Side-chain changes in a minibinder against ribosomal protein bS6

The target is small ribosomal subunit protein bS6 from Candidatus Woykebacteria.

Target sequence: MNEYELAVMAKISTPQEEKNFIEEIKRLIEAIKGEAIEISELGKKRLSFPIKKQTEGNYWQISFRLSGSLPDTLNKKIKIMEPLLRHMIVKKEKVKAEILSAQKTK

Starting binder sequence: GEEDEEFVFEVSAAASGAVREIAELFFGLPELREGRELRRLPKGSAGARRIRERLKRRARRRLKKRGVSPRTTDRIMDAGLDQIEAAAQ

The two are predicted to dock like this:
Amino acid sequence: MNEYELAVMAKISTPQEEKNFIEEIKRLIEAIKGEAIEISELGKKRLSFPIKKQTEGNYWQISFRLSGSLPDTLNKKIKIMEPLLRHMIVKKEKVKAEILSAQKTK
Amino acid sequence: GEEDEEFVFEVSAAASGAVREIAELFFGLPELREGRELRRLPKGSAGARRIRERLKRRARRRLKKRGVSPRTTDRIMDAGLDQIEAAAQ
């Protein structure tokens, strides 16, 4: 069982577009047998450069879990979503090995 | 490009709280002066390699404070910088 974070920036003009975008991401996660755990709205951010001619975008962070499948399919499907400006998926490693290192790099 | 443009990266559980900062770094690369310069350079040129290394070194220092290993930081940076170069070609 692996935990992931999906970070996305998207051009969202209306509350309905927001709802559709988030629901589609949830459907894509479910399609690869995953489960969305938590969805955090991180706010609107200005871009110092245009992406798809947009100078701002909304940030979202979606925590999700996969039991055996890989996020490669999800990554490909998100990449082609029309509102998408940027995205990345971060896999969360099991806890123990990095706790000691993080405490030392402060 | 190739189909290896996966934006999937592994971080420790302790570093997962830094995902927002990682995403902001990753998403901001094309807007940096160095990112804009990279767009104008031939892929694989000496100038491009120099810019990529400078940006990776900067990112390693920044993300190390958040518990992200240098290897993971390099993978994140290479993915973002590869995207800039691919868009320019």

All structures and binding effects described here are computed, and none has been measured.

The first mutant, Phe9Met + Glu10Lys, alters the binder's first strand. Phe9 rests on target Met88 and forms backbone hydrogen bonds with Ile89 and Lys91, while Glu10 lies against target Lys91 and Glu93. The pair is computed to be unfavorable relative to the starting design, which remains the baseline. No reliable binding pose emerges. Losing the ring or placing a positive charge beside Lys91 could be responsible.

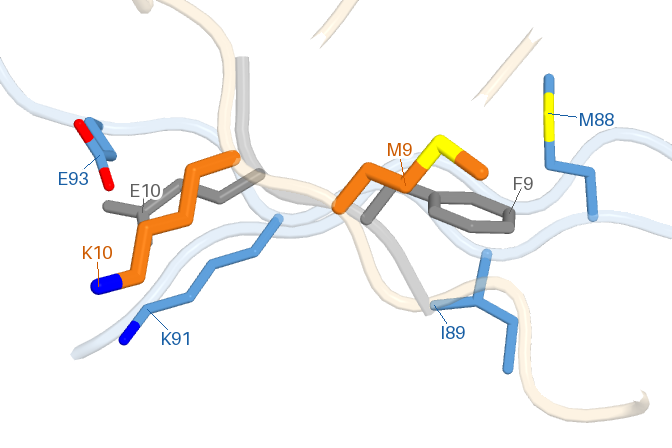
Phe9Met + Glu10Lys, with old side chains in gray, new ones in orange, and target Met88, Ile89, Lys91 and Glu93 in blue. Only one of the repeated predictions is pictured each time, with dashes for its possible hydrogen bonds; only those that persist from model to model count as bonds in the text.

Gln83Glu changes a residue in the binder's fourth helix that has no consistent contact with the target. The prediction is essentially unchanged, and the baseline stays. Glu83 forms a salt bridge with target Arg86, but the attraction may only repay the cost of taking both charges out of water.

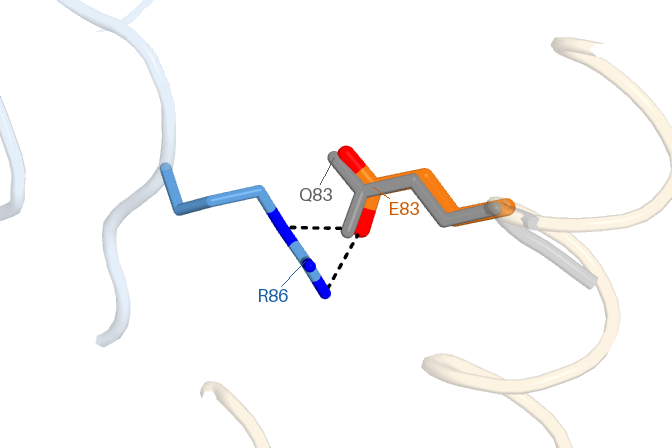
Gln83Glu beside target Arg86, with the old binder superposed on the new pose.

Glu31Arg reverses a charge in the first helix, where Glu31 touches target Ser48 and hydrogen-bonds to its backbone. The change is expected to hurt and is discarded. The mutant cannot be placed with confidence, perhaps because arginine cannot accept a hydrogen bond as a carboxylate does, and brings positive charge to a basic region.

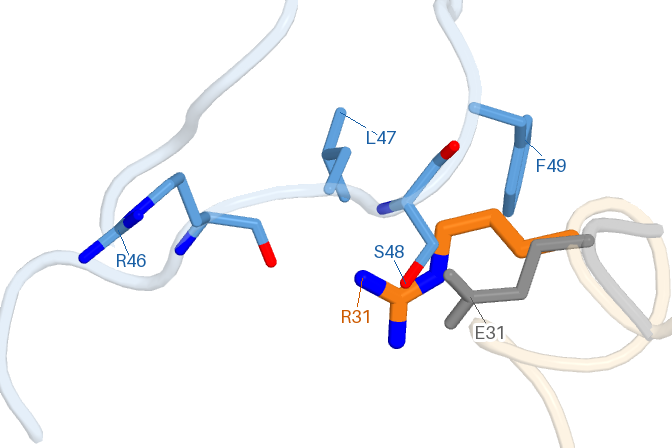
Glu31Arg superposed on the earlier design's pose, near target Arg46, Leu47, Ser48 and Phe49.

Glu6Asp shortens an acidic loop residue that only grazes target Asn75. The predicted effect is neutral, so Glu6 stays. Asp6 makes a salt bridge with target Lys79, and binder Val19 and Pro30 gain contacts with target Lys92 and Ser48, respectively. These additions apparently contribute little.

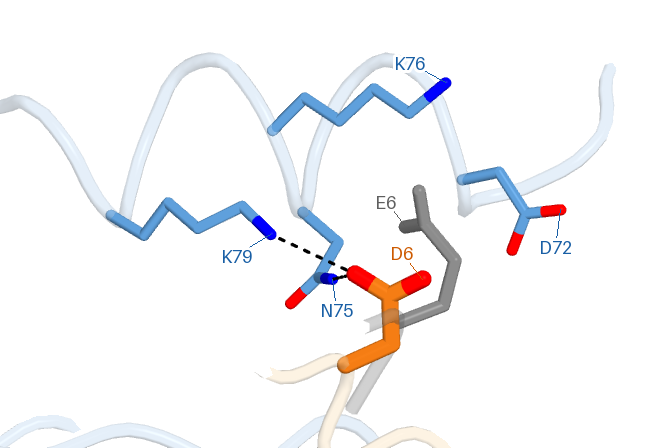
Glu6Asp near target Asp72, Asn75, Lys76 and Lys79.

In the third helix, Lys64Asp replaces a lysine that makes no lasting target contact. The mutant comes out level with the baseline and is set aside. Asp64 is equally uninvolved, which probably explains the tolerance, although binder Pro30 gains a hydrogen bond to target Ser48 and binder Ile84 meets target Phe49.

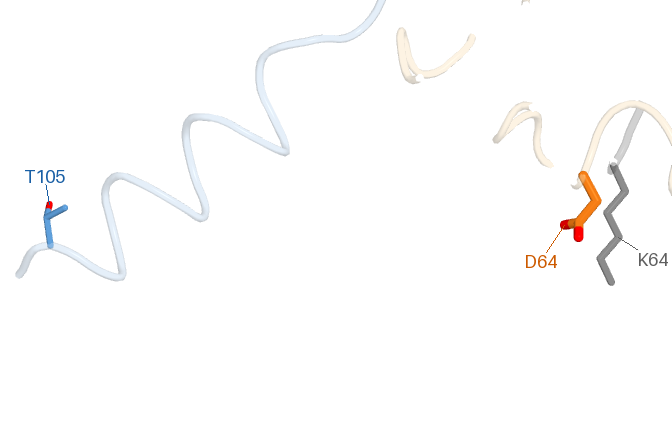
Lys64Asp with target Thr105.

Ser16Trp + Phe26Leu changes two positions in the first helix, where Ser16 touches target Lys92 and Phe26 lies on target Met88. The mutant comes out behind in the prediction and is dropped. Its pose is uncertain. Tryptophan may be too bulky, or leucine may cover Met88 less well than a ring, but the pair does not separate these possibilities.

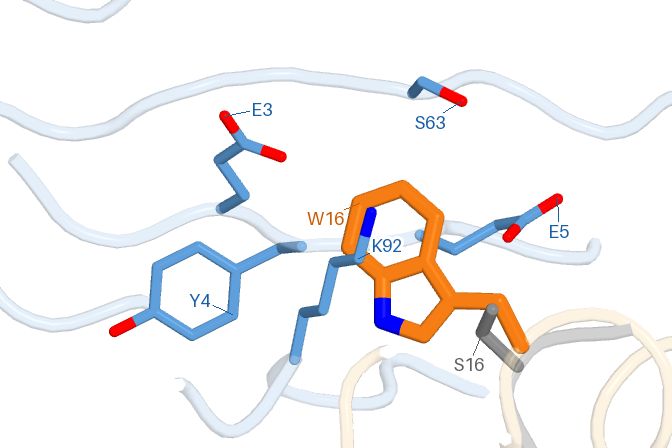
Ser16Trp near target Glu3, Tyr4, Glu5, Ser63 and Lys92.

Phe7Asn alters the loop leading into the first strand. Phe7 leans on target His87 and pairs through its backbone with Ile89. The change is predicted to stabilize the complex greatly, and this mutant becomes the baseline. Asn7 retains both contacts and adds a hydrogen bond to the backbone of His87, while binder Val8 now reaches target Leu70. The small amide probably satisfies an exposed backbone group at the edge of the target's sheet, extending the pairing in a way that a phenyl ring cannot.

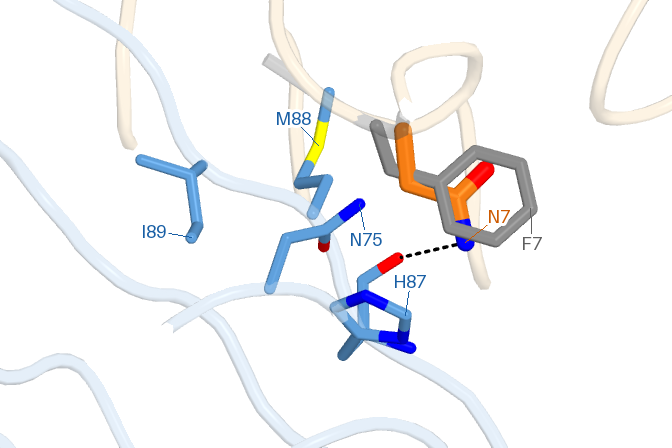
Phe7Asn with target Asn75, His87, Met88 and Ile89.

Phe27Val removes a first-helix ring that contacts target Ala7, Met9, Tyr59, Arg86 and His87. The computed effect is negligible, and Phe27 is retained. Val27 touches much the same patch and hydrogen-bonds to Arg86 through its backbone. Binder Arg20 also gains a salt bridge with target Glu5 and hydrogen bonds with Gln61. A smaller hydrophobic residue may suffice here, or the new polar contacts may offset the lost bulk.

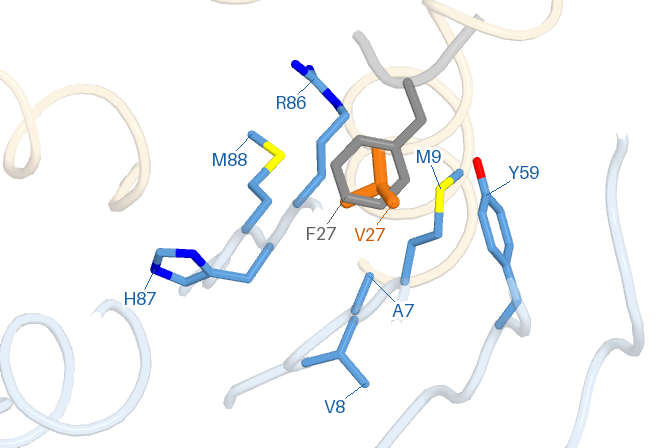
Phe27Val among target Ala7, Val8, Met9, Tyr59, Arg86, His87 and Met88.

Ser16Phe enlarges the serine that touches target Lys92. The predicted effect is positive, and the change joins Asn7 in the baseline. Phe16 spreads across target Glu3, Tyr4, Glu5, Val90, Lys91 and Lys92. Elsewhere, binder Glu6 gains a salt bridge with target Lys79, and the backbones of binder Ser12 and Phe27 bond to target Glu93 and Arg86, respectively. The ring likely covers nonpolar surface that serine leaves open, including the carbon stems of charged side chains. The earlier tryptophan mutant therefore does not rule out an aromatic residue here.

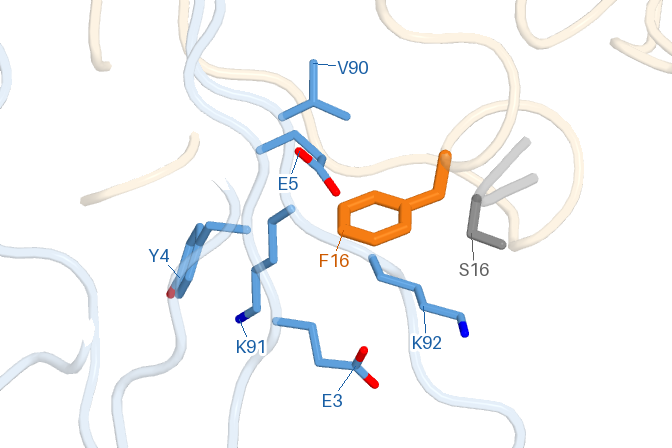
Ser16Phe with target Glu3, Tyr4, Glu5, Val90, Lys91 and Lys92.

Glu5Tyr replaces a binder loop residue that sits against the like-charged target Asp72. The prediction hardly moves, and the change is not adopted. Tyr5 finds no stable partner, and binder Glu2 loses its contacts with target Tyr4 and Leu70. Any relief of repulsion may be cancelled by these losses.

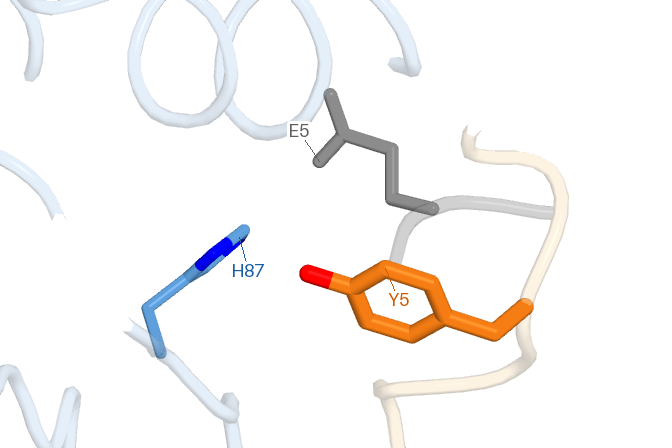
Glu5Tyr and target His87, with the old binder superposed on the new pose.

Phe26Tyr adds a hydroxyl to the ring lying on target Met88. It is computed to be neither favorable nor unfavorable, leaving the baseline in place. Tyr26 keeps that packing, suggesting that the ring does the work. Binder Glu31 regains its hold on target Ser48, while the Glu2 contacts again disappear.

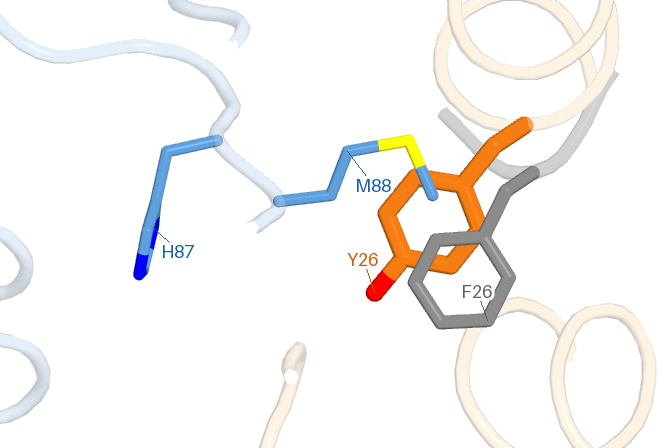
Phe26Tyr beside target His87 and Met88.

Ser12Pro + Gly28Ala combines changes in the loop after the first strand and in the first helix. Ser12 hydrogen-bonds through its backbone to target Glu93, whereas Gly28 has no regular partner. The mutant comes out ahead in the prediction, and both changes enter the baseline. Pro12 rests against Glu93 in place of the hydrogen bond, and Ala28 meets target Phe49, although the Glu2 contacts are lost. Proline may stiffen the loop, and alanine may steady the helix while offering a methyl group to the ring. Neither change can be credited alone.

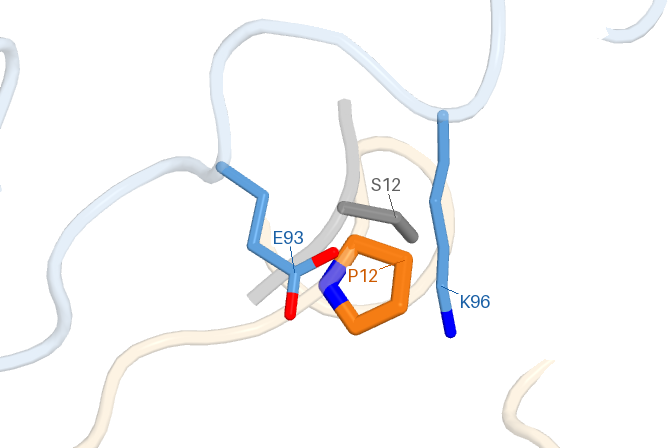
Ser12Pro near target Glu93 and Lys96.

Ala13Lys + Phe26Tyr alters an alanine that just brushes target Lys92, together with the ring on Met88. The pair is predicted to destabilize the complex strongly and is rejected. Lys13 remains at the fringe of Lys92, Tyr26 still lies on Met88, and binder Glu5 comes up against target Asp72. These contacts do not explain so large a loss, though repulsion between the lysines could contribute.

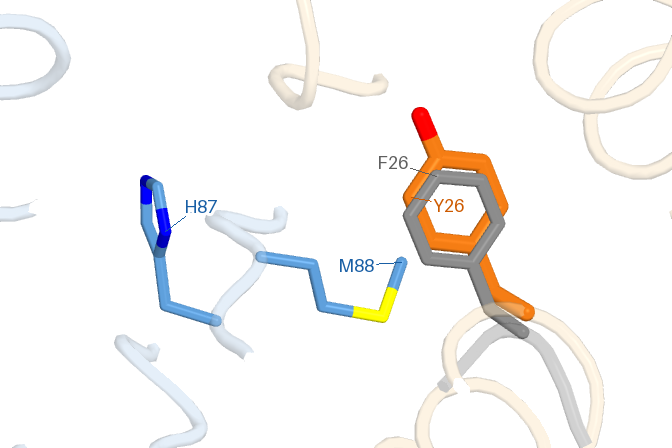
Phe26Tyr in the double mutant, with target His87 and Met88.

Gln83Glu returns on the present baseline, where the glutamine still makes no persistent contact. The predicted effect is negative, so Gln83 stays. Glu83 now forms no salt bridge, and binder Glu10 lies near the like-charged target Glu93. The cause is unclear, but the earlier bridge to Arg86 is evidently not dependable.

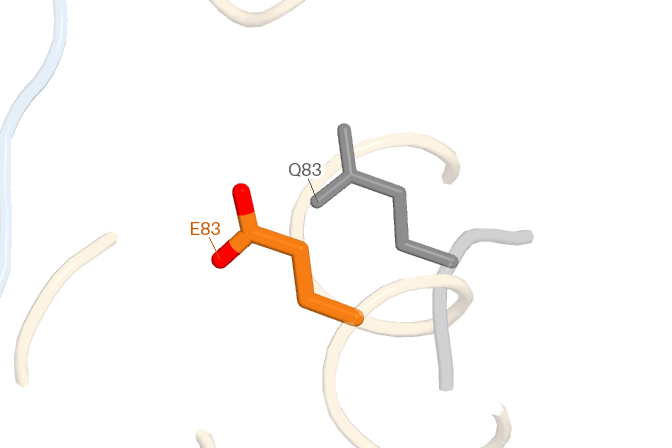
Gln83Glu, with no target residue near enough to be drawn.

Phe26Tyr is then applied alone, again replacing the ring on target Met88. It is expected neither to help nor to hurt and is not kept. Tyr26 preserves the packing, while binder Asn7 loses its hydrogen bond to His87 and binder Glu5 approaches target Asp72. This tolerance suggests that the large predicted loss in the double mutant stems from Lys13, alone or in combination with Tyr26.

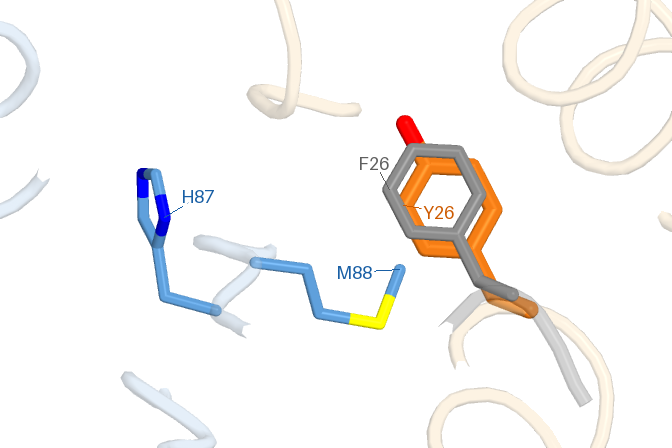
Phe26Tyr as a single change, with target His87 and Met88.

Leu41Ala trims a binder loop residue that does not engage the target. The prediction stays about the same, as does the baseline. Ala41 makes no steady contact either, consistent with a position outside the interface.

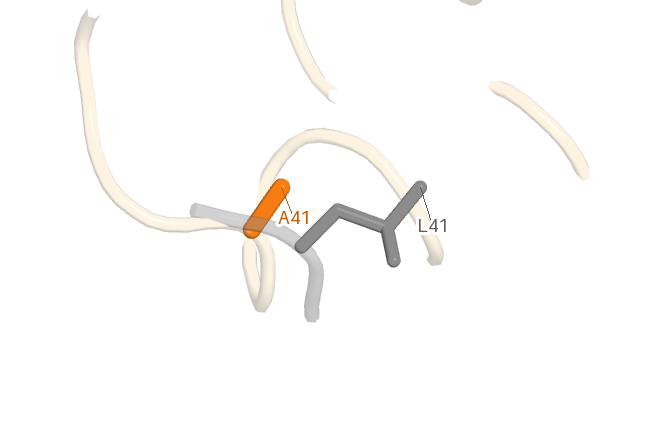
Leu41Ala, with no target residue within drawing range.

The best design overall carries Phe7Asn + Ser12Pro + Ser16Phe + Gly28Ala. It comes out far ahead of the start in the prediction, with a confidently modelled interface.

Final binder sequence: GEEDEENVFEVPAAAFGAVREIAELFFALPELREGRELRRLPKGSAGARRIRERLKRRARRRLKKRGVSPRTTDRIMDAGLDQIEAAAQ

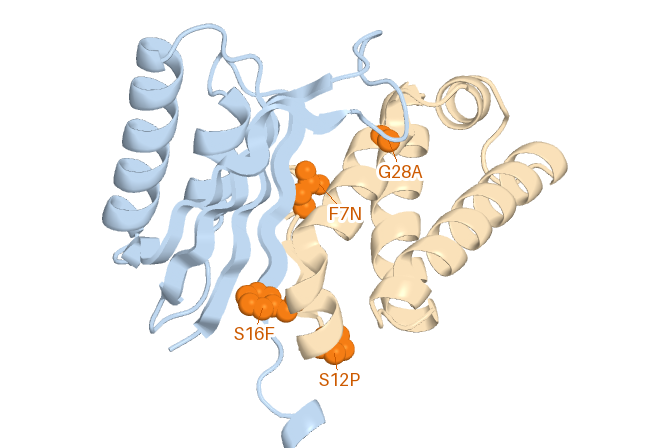
The final complex, with the target in pale blue, the binder in pale orange and the side chains that differ from the start as orange spheres.

The predictions favor a binder that pairs a strand with the target's edge from His87 to Glu93 and lays a helix across the adjoining sheet. Binder Phe9 and Val11 supply backbone pairing and nonpolar cover for target Met88 and Val90, and position 7 prefers a small amide that can bond to the His87 backbone. In the helix, phenylalanine at 16 suits the surface between target Glu5 and Lys92, and Val19 and Ile22 add hydrophobic packing. Position 26 accepts phenylalanine or tyrosine against Met88, and position 27 accepts phenylalanine or valine near target Met9 and Tyr59. Pro12 and Ala28 are favored together, beside target Glu93 and Phe49. Position 31 is best left acidic, since in the final model it forms a salt bridge with target Arg86.

The predictions argue against arginine at binder position 31, glutamate at 83 in the final design, and probably lysine at 13. They also disfavor the pairs Phe9Met + Glu10Lys and Ser16Trp + Phe26Leu. New salt bridges at the margins bring no computed gain by themselves, whereas backbone hydrogen bonding and close nonpolar packing accompany the predicted improvements.